Side-chain swaps in a nanobody against a SWIM-type domain

The site on this SWIM-type domain-containing protein poses a problem of mixed chemistry. Acidic and basic side chains lie among hydrophobic patches and exposed strand backbone, so a binder must cover the nonpolar surface without burying charges that lack a partner. All structures and binding effects here are computed, and none has been measured.

The target sequence is MQEKLKKAKKLVREGKVKIDLISRARIYFQVEGESEVHTVILDRERNRWSCDCAYFALKEKECSHILAAKIFLKKNLRK

The starting 113-residue nanobody is EVQLVESGGGVVQPGGSLRLSCVASRIDLSSLMVAWYRQTPGNQRDWLATININGRPFYADSVKGRFTVSRDNAKNTVYLQMNSLRPEDTALYYCRDLLNGYWGQGTLVTVSS

This is the structural model for those sequences.
Amino acid sequence: MQEKLKKAKKLVREGKVKIDLISRARIYFQVEGESEVHTVILDRERNRWSCDCAYFALKEKECSHILAAKIFLKKNLRK
Amino acid sequence: EVQLVESGGGVVQPGGSLRLSCVASRIDLSSLMVAWYRQTPGNQRDWLATININGRPFYADSVKGRFTVSRDNAKNTVYLQMNSLRPEDTALYYCRDLLNGYWGQGTLVTVSS
């Protein structure tokens, strides 16, 4: 858990999180991992996060990519 | 209600090929990330491949080079092309909508001589 947070914070600090598209229903992120770029999606209507990485597919839990996107979004939210 | 239906399973000899289909209803697959899994009795499901909304595929090491995931948005279908099949590929194969968490019912693939 703490290791996941450290990885996520590092991704944000290194500028590896970008918002690709915002719609009323969804926010699409690109998160650069160590070897591949992953897509993270926030379904705003259900408040549901998903990622195309193996961890998310296997564990069905928040991966470091999702956590990085959450941190990034929180830092960049404006009123 | 979103429904995912797998098809294309069957019996095939080692070295053979099969193409599985995952058809979605009541939701546009072009806006989803879809993953393929397989399961044998008594074991956890194994992740095989994912295709994201822009068509970029990801593969587990165990199937890389043999399996190809693709999508045809006009048919609202995601495919898993399975080549060079081996007896250990025998399993029930599932697709899953990673965005919403829905599962298909599965299609059986049997590889035996």

Numbering runs sequentially along each chain rather than by an antibody scheme. Every swap is in the binder, and each mutant is compared with the parent, the best design up to that point.

F58N replaces a CDR2 ring that lies against target E36, H38 and D52. The mutant scores below the parent and yields no reliable model of the complex. Lost aromatic surface is a plausible cause, though no contacts are available to confirm it.

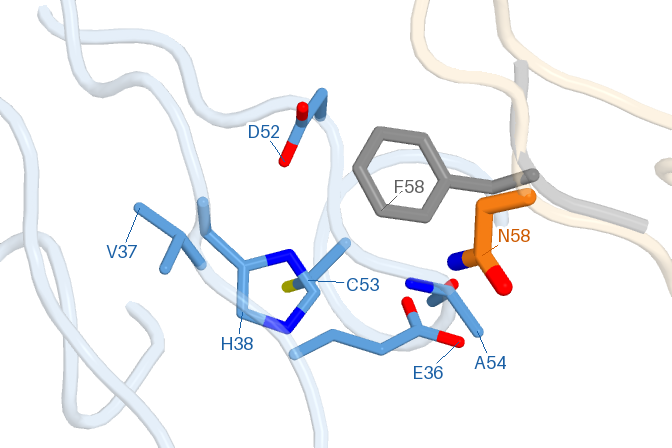
F58N near target E36, H38 and D52, with the old side chain gray, the new one orange and target residues blue. Throughout, dashed lines are the polar contacts of just the one model drawn; the text counts only contacts that most of the models share.

M33F and R96H come together. In CDR1, M33 covers target I41, S50, C51 and D52; in CDR3, R96 forms a salt bridge with target E60 but sits near the like charge of target R48. The pair is predicted to strengthen binding greatly and becomes the parent. F33 also reaches target T39, H96 hydrogen-bonds to E60, and binder L98 gains packing on E60 and a backbone hydrogen bond to S50. Fuller coverage and relief of repulsion may both contribute.

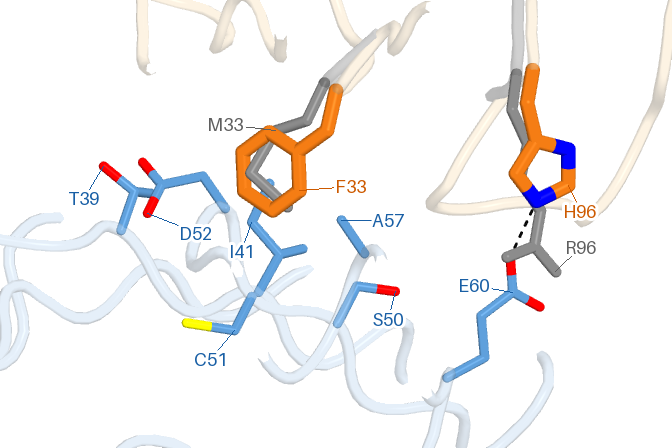
M33F and R96H with target T39, I41, S50, C51, D52 and E60.

T50I alters a CDR2 residue that rests against target D52 in the starting model. This mutant scores far below the parent, and its placement is uncertain. A larger, wholly nonpolar group may be hard to accommodate beside a carboxylate.

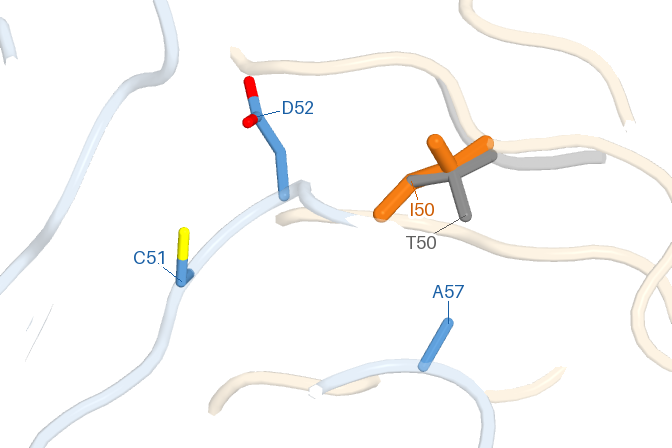
T50I beside target C51, D52 and A57.

R56K changes a CDR2 arginine that, in this parent, hydrogen-bonds to the backbone of target V37. The swap is predicted to stabilize the complex and is kept. Lysine retains that bond and adds a salt bridge to target E36, probably because its compact charged tip can serve both partners.

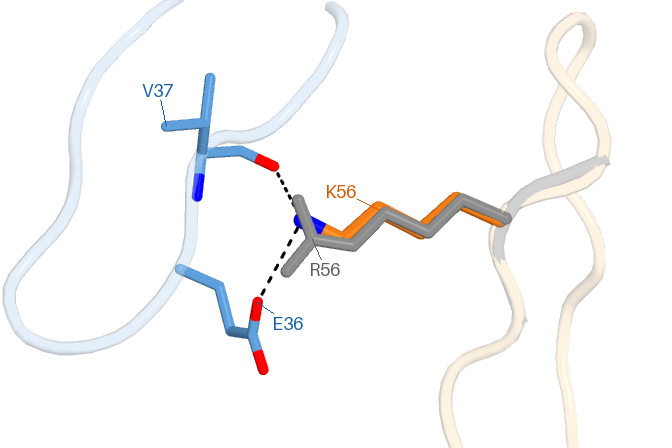
R56K with target E36 and V37.

F33M restores methionine over the target patch from T39 to D52, while L99I changes a CDR3 leucine touching target I41 and S50. The mutant scores level with the parent and is not adopted. M33 no longer reaches T39, I99 only grazes the target, and binder L98 loses its S50 and E60 contacts, although binder T50 and N52 each gain one. The swaps could be individually neutral or could offset each other.

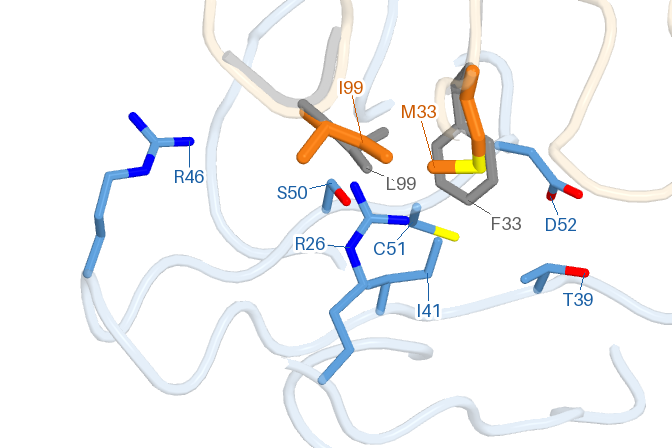
F33M and L99I with target T39, I41, S50, C51 and D52.

N52G removes a CDR2 amide that lies against target D52 and hydrogen-bonds to it. Binding is predicted to weaken. Glycine makes no lasting contact, and binder L98 loses its bond to target S50. A new backbone bond from binder N100 to target R48 apparently cannot make up for these losses.

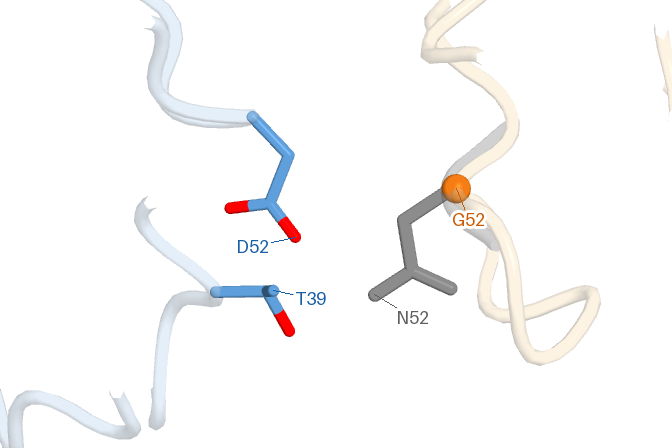
N52G near target T39 and D52.

L99A trims the leucine on target I41 and S50 to a methyl group. The mutant is predicted to bind more weakly. A99 makes only a backbone hydrogen bond to target R48, and binder L98 loses its S50 and E60 contacts while binder S31 rearranges its bonds. Reduced nonpolar bulk may leave CDR3 less well seated.

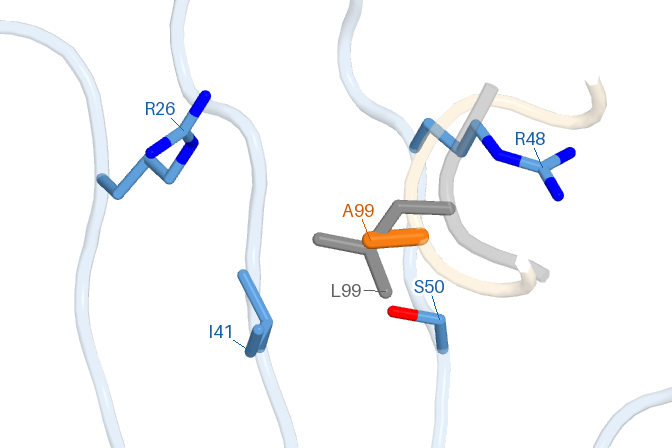
L99A with target R26, I41, R48 and S50.

F33Y adds a hydroxyl to the ring over target T39, I41 and S50 to D52, and F58L replaces the ring on target E36, H38 and D52. Together they are predicted to destabilize the complex severely. Y33 keeps its packing and gains hydrogen bonds to S50 and C51, but L58 shifts to target C53 and A54, and binder N52 and K56 lose their polar contacts. The disruption of CDR2 may outweigh the new bonds, though neither swap can be blamed alone.

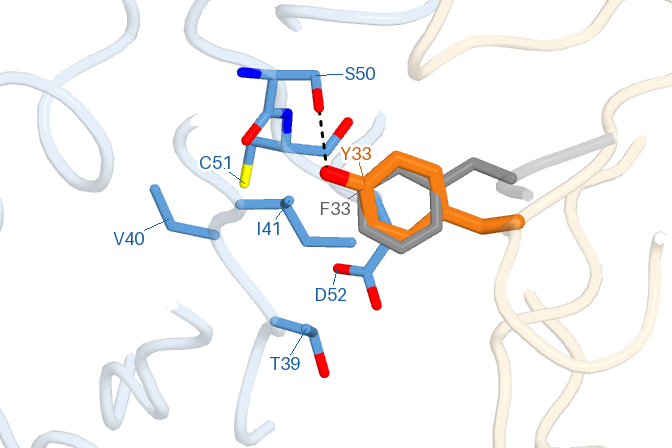
F33Y with target T39, I41, S50, C51 and D52.

L99T puts a small, branched, polar residue in place of the leucine touching target I41 and S50. It scores below the parent. T99 still meets I41 and bonds through its backbone to target R48, while the backbone bond of binder L98 moves from S50 to R48. As with alanine, the side chain may offer too little hydrophobic bulk.

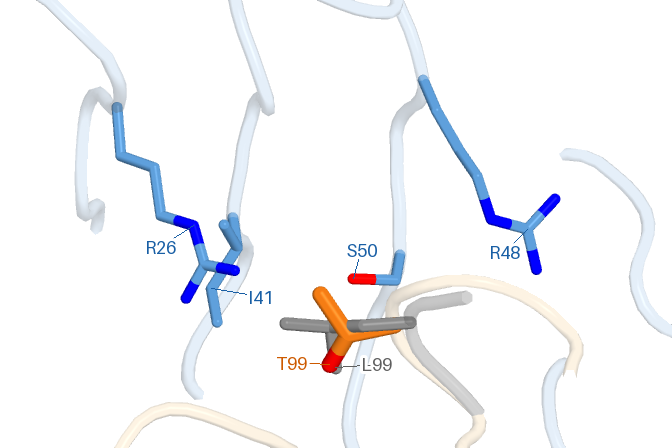
L99T with target R26, I41, R48 and S50.

N52H and N100Q enlarge two asparagines, the first hydrogen-bonded to target D52 and the second, in CDR3, to target R46. Predicted binding weakens sharply, and no dependable binding mode emerges. Either bond may need the short reach of asparagine, but the two effects cannot be separated.

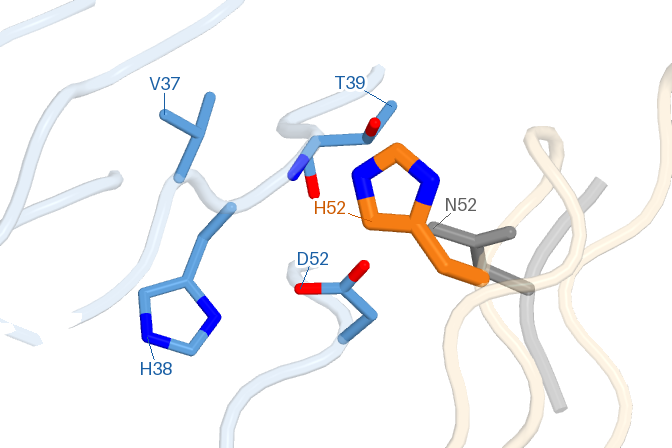
N52H near target V37, H38, T39 and D52.

L99I now appears alone, again replacing the leucine against target I41 and S50. This mutant is predicted to bind more tightly and becomes the parent. The contacts do not explain why, since I99 shows only a backbone bond to target R48, which alanine and threonine also make. Branching combined with leucine-sized bulk may steady the loop. The result also suggests that F33M cancelled a gain in the earlier pair, favoring phenylalanine at binder position 33.

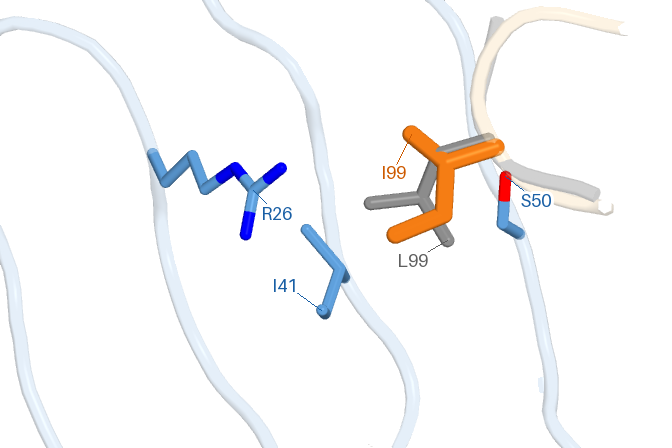
L99I with target R26, I41 and S50.

L32I changes a CDR1 residue that only brushes target R26. The mutant scores about the same as the parent, which stays in place. Isoleucine is equally peripheral, so the difference in shape probably matters little.

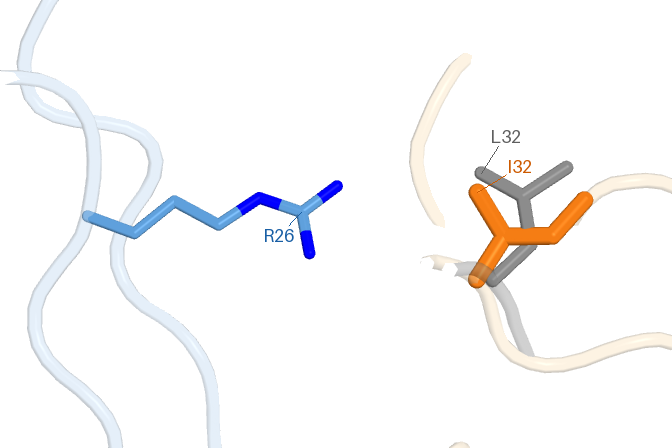
L32I beside target R26.

F58L, this time by itself, removes the ring from target E36, H38 and D52. It is predicted to weaken binding. Leucine again settles on target C53 and A54, suggesting that hydrophobicity alone cannot substitute for a flat aromatic face.

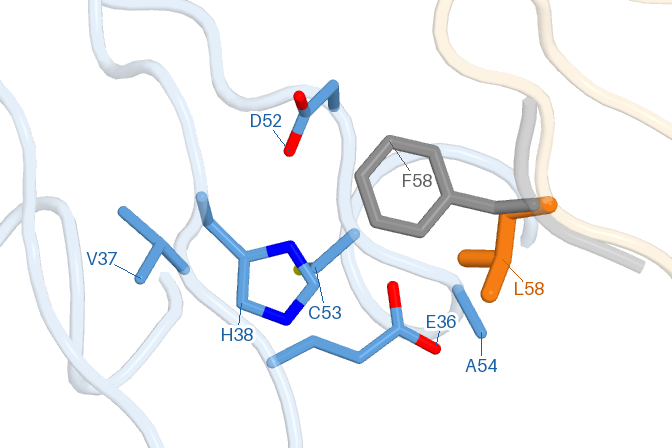
F58L with target E36, H38, D52, C53 and A54.

S31L replaces a CDR1 serine whose backbone bonds to target R26, and N100S shortens the asparagine bonded to target R46. The double mutant scores far below the parent. L31 keeps the backbone bond and binder I99 gains contact with R26, but S100 loses R46 and binder L98 loses its bond to target S50. Weaker anchoring of CDR3 is a likely factor, although a cost from L31 cannot be excluded.

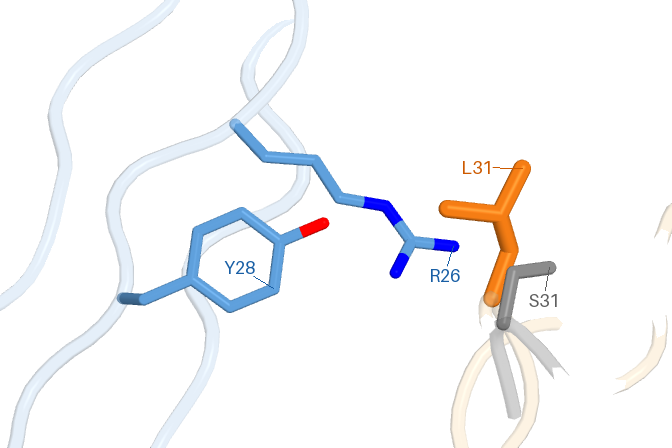
S31L near target R26 and Y28.

F58H offers a smaller, polar ring in place of the phenyl group on target E36, H38 and D52. The complex is predicted to be destabilized. H58 keeps all these neighbors and hydrogen-bonds to both acids, yet binder K56 loses its salt bridge to E36. Histidine may compete with the lysine, and its new bonds may not repay the cost of shedding water.

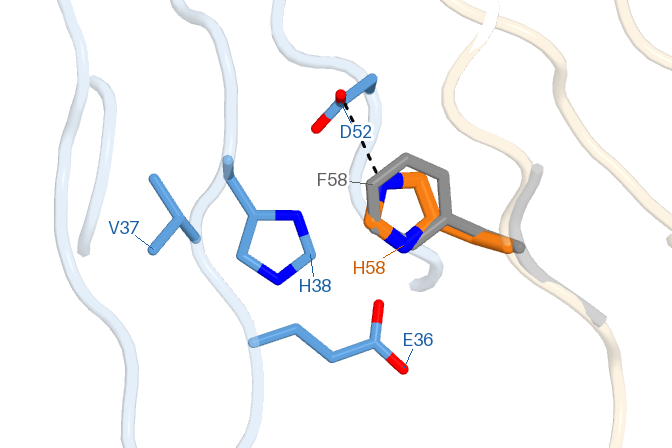
F58H with target E36, V37, H38 and D52.

N54S shortens a CDR2 residue in glancing contact with target Q30 and T39. Predicted binding is essentially unchanged, and the parent is retained. Serine makes no persistent contact, consistent with a position that contributes little.

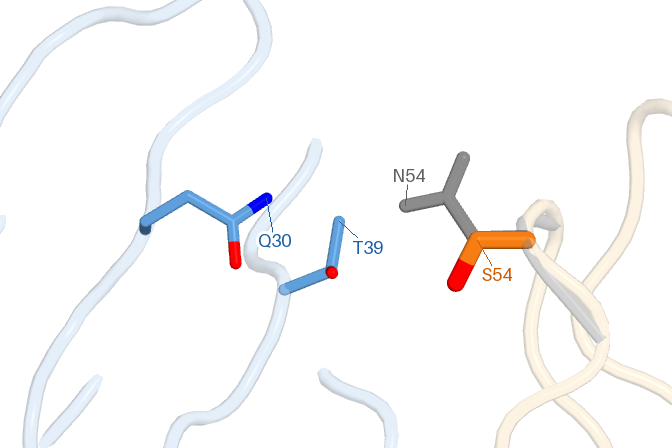
N54S near target Q30 and T39.

I99L reverts the residue whose backbone bonds to target R48, and N100V replaces the amide bonded to target R46. The mutant is predicted to bind more weakly. L99 regains packing on target I41 and S50, while V100 touches R46 but cannot hydrogen-bond through its side chain. The reversion alone should cost something, so the share due to valine is unknown.

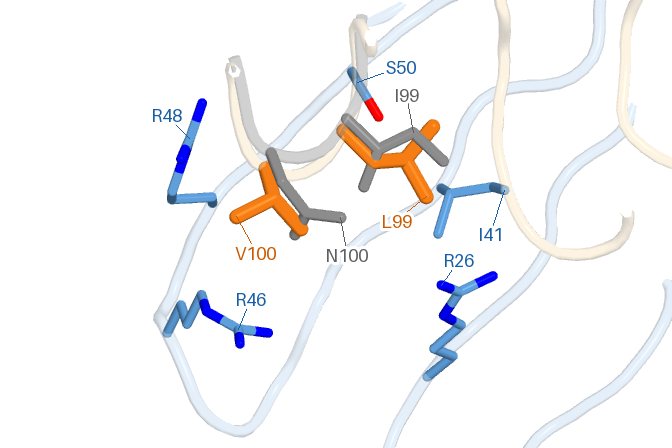
I99L and N100V with target R26, I41, R46, R48 and S50.

The best design carries M33F, R56K, R96H and L99I. It scores far above the starting nanobody, and its interface is modelled with confidence.

Its sequence is EVQLVESGGGVVQPGGSLRLSCVASRIDLSSLFVAWYRQTPGNQRDWLATININGKPFYADSVKGRFTVSRDNAKNTVYLQMNSLRPEDTALYYCHDLINGYWGQGTLVTVSS

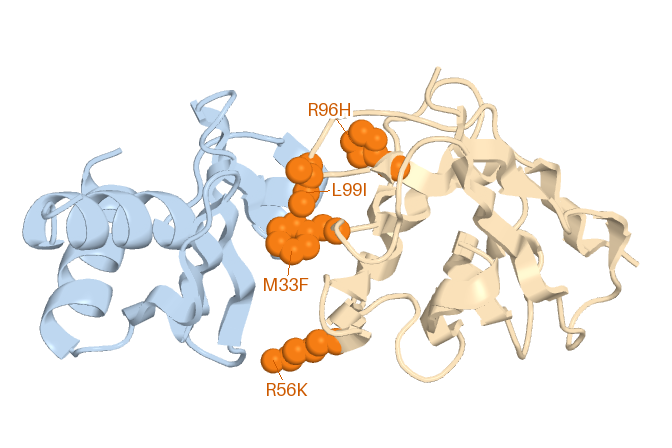
The final complex, with the target pale blue, the binder pale orange and side chains that differ from the start as orange spheres.

For this target, the predictions favor phenylalanine at binder position 33, over target T39, I41 and S50 to D52, and at position 58, against target E36, H38 and D52. Around these rings they favor well-matched polar partners: binder N52 for target D52, K56 for E36 and the V37 backbone, H96 for E60 and, less certainly, N100 for R46. Histidine at 96 avoids placing an arginine near target R48, though that swap is never tested alone.

In CDR3, the models favor isoleucine at 99, beside an L98 whose backbone bonds to target S50. Binder framework residues Y37 and W47 rest on the target helix around A57 but are not varied, while positions 32 and 54 tolerate the conservative swaps tried. The predictions argue against isoleucine at binder position 50, glycine at 52, small side chains at 99, and giving up the phenyl ring at 58, even in exchange for extra hydrogen bonds.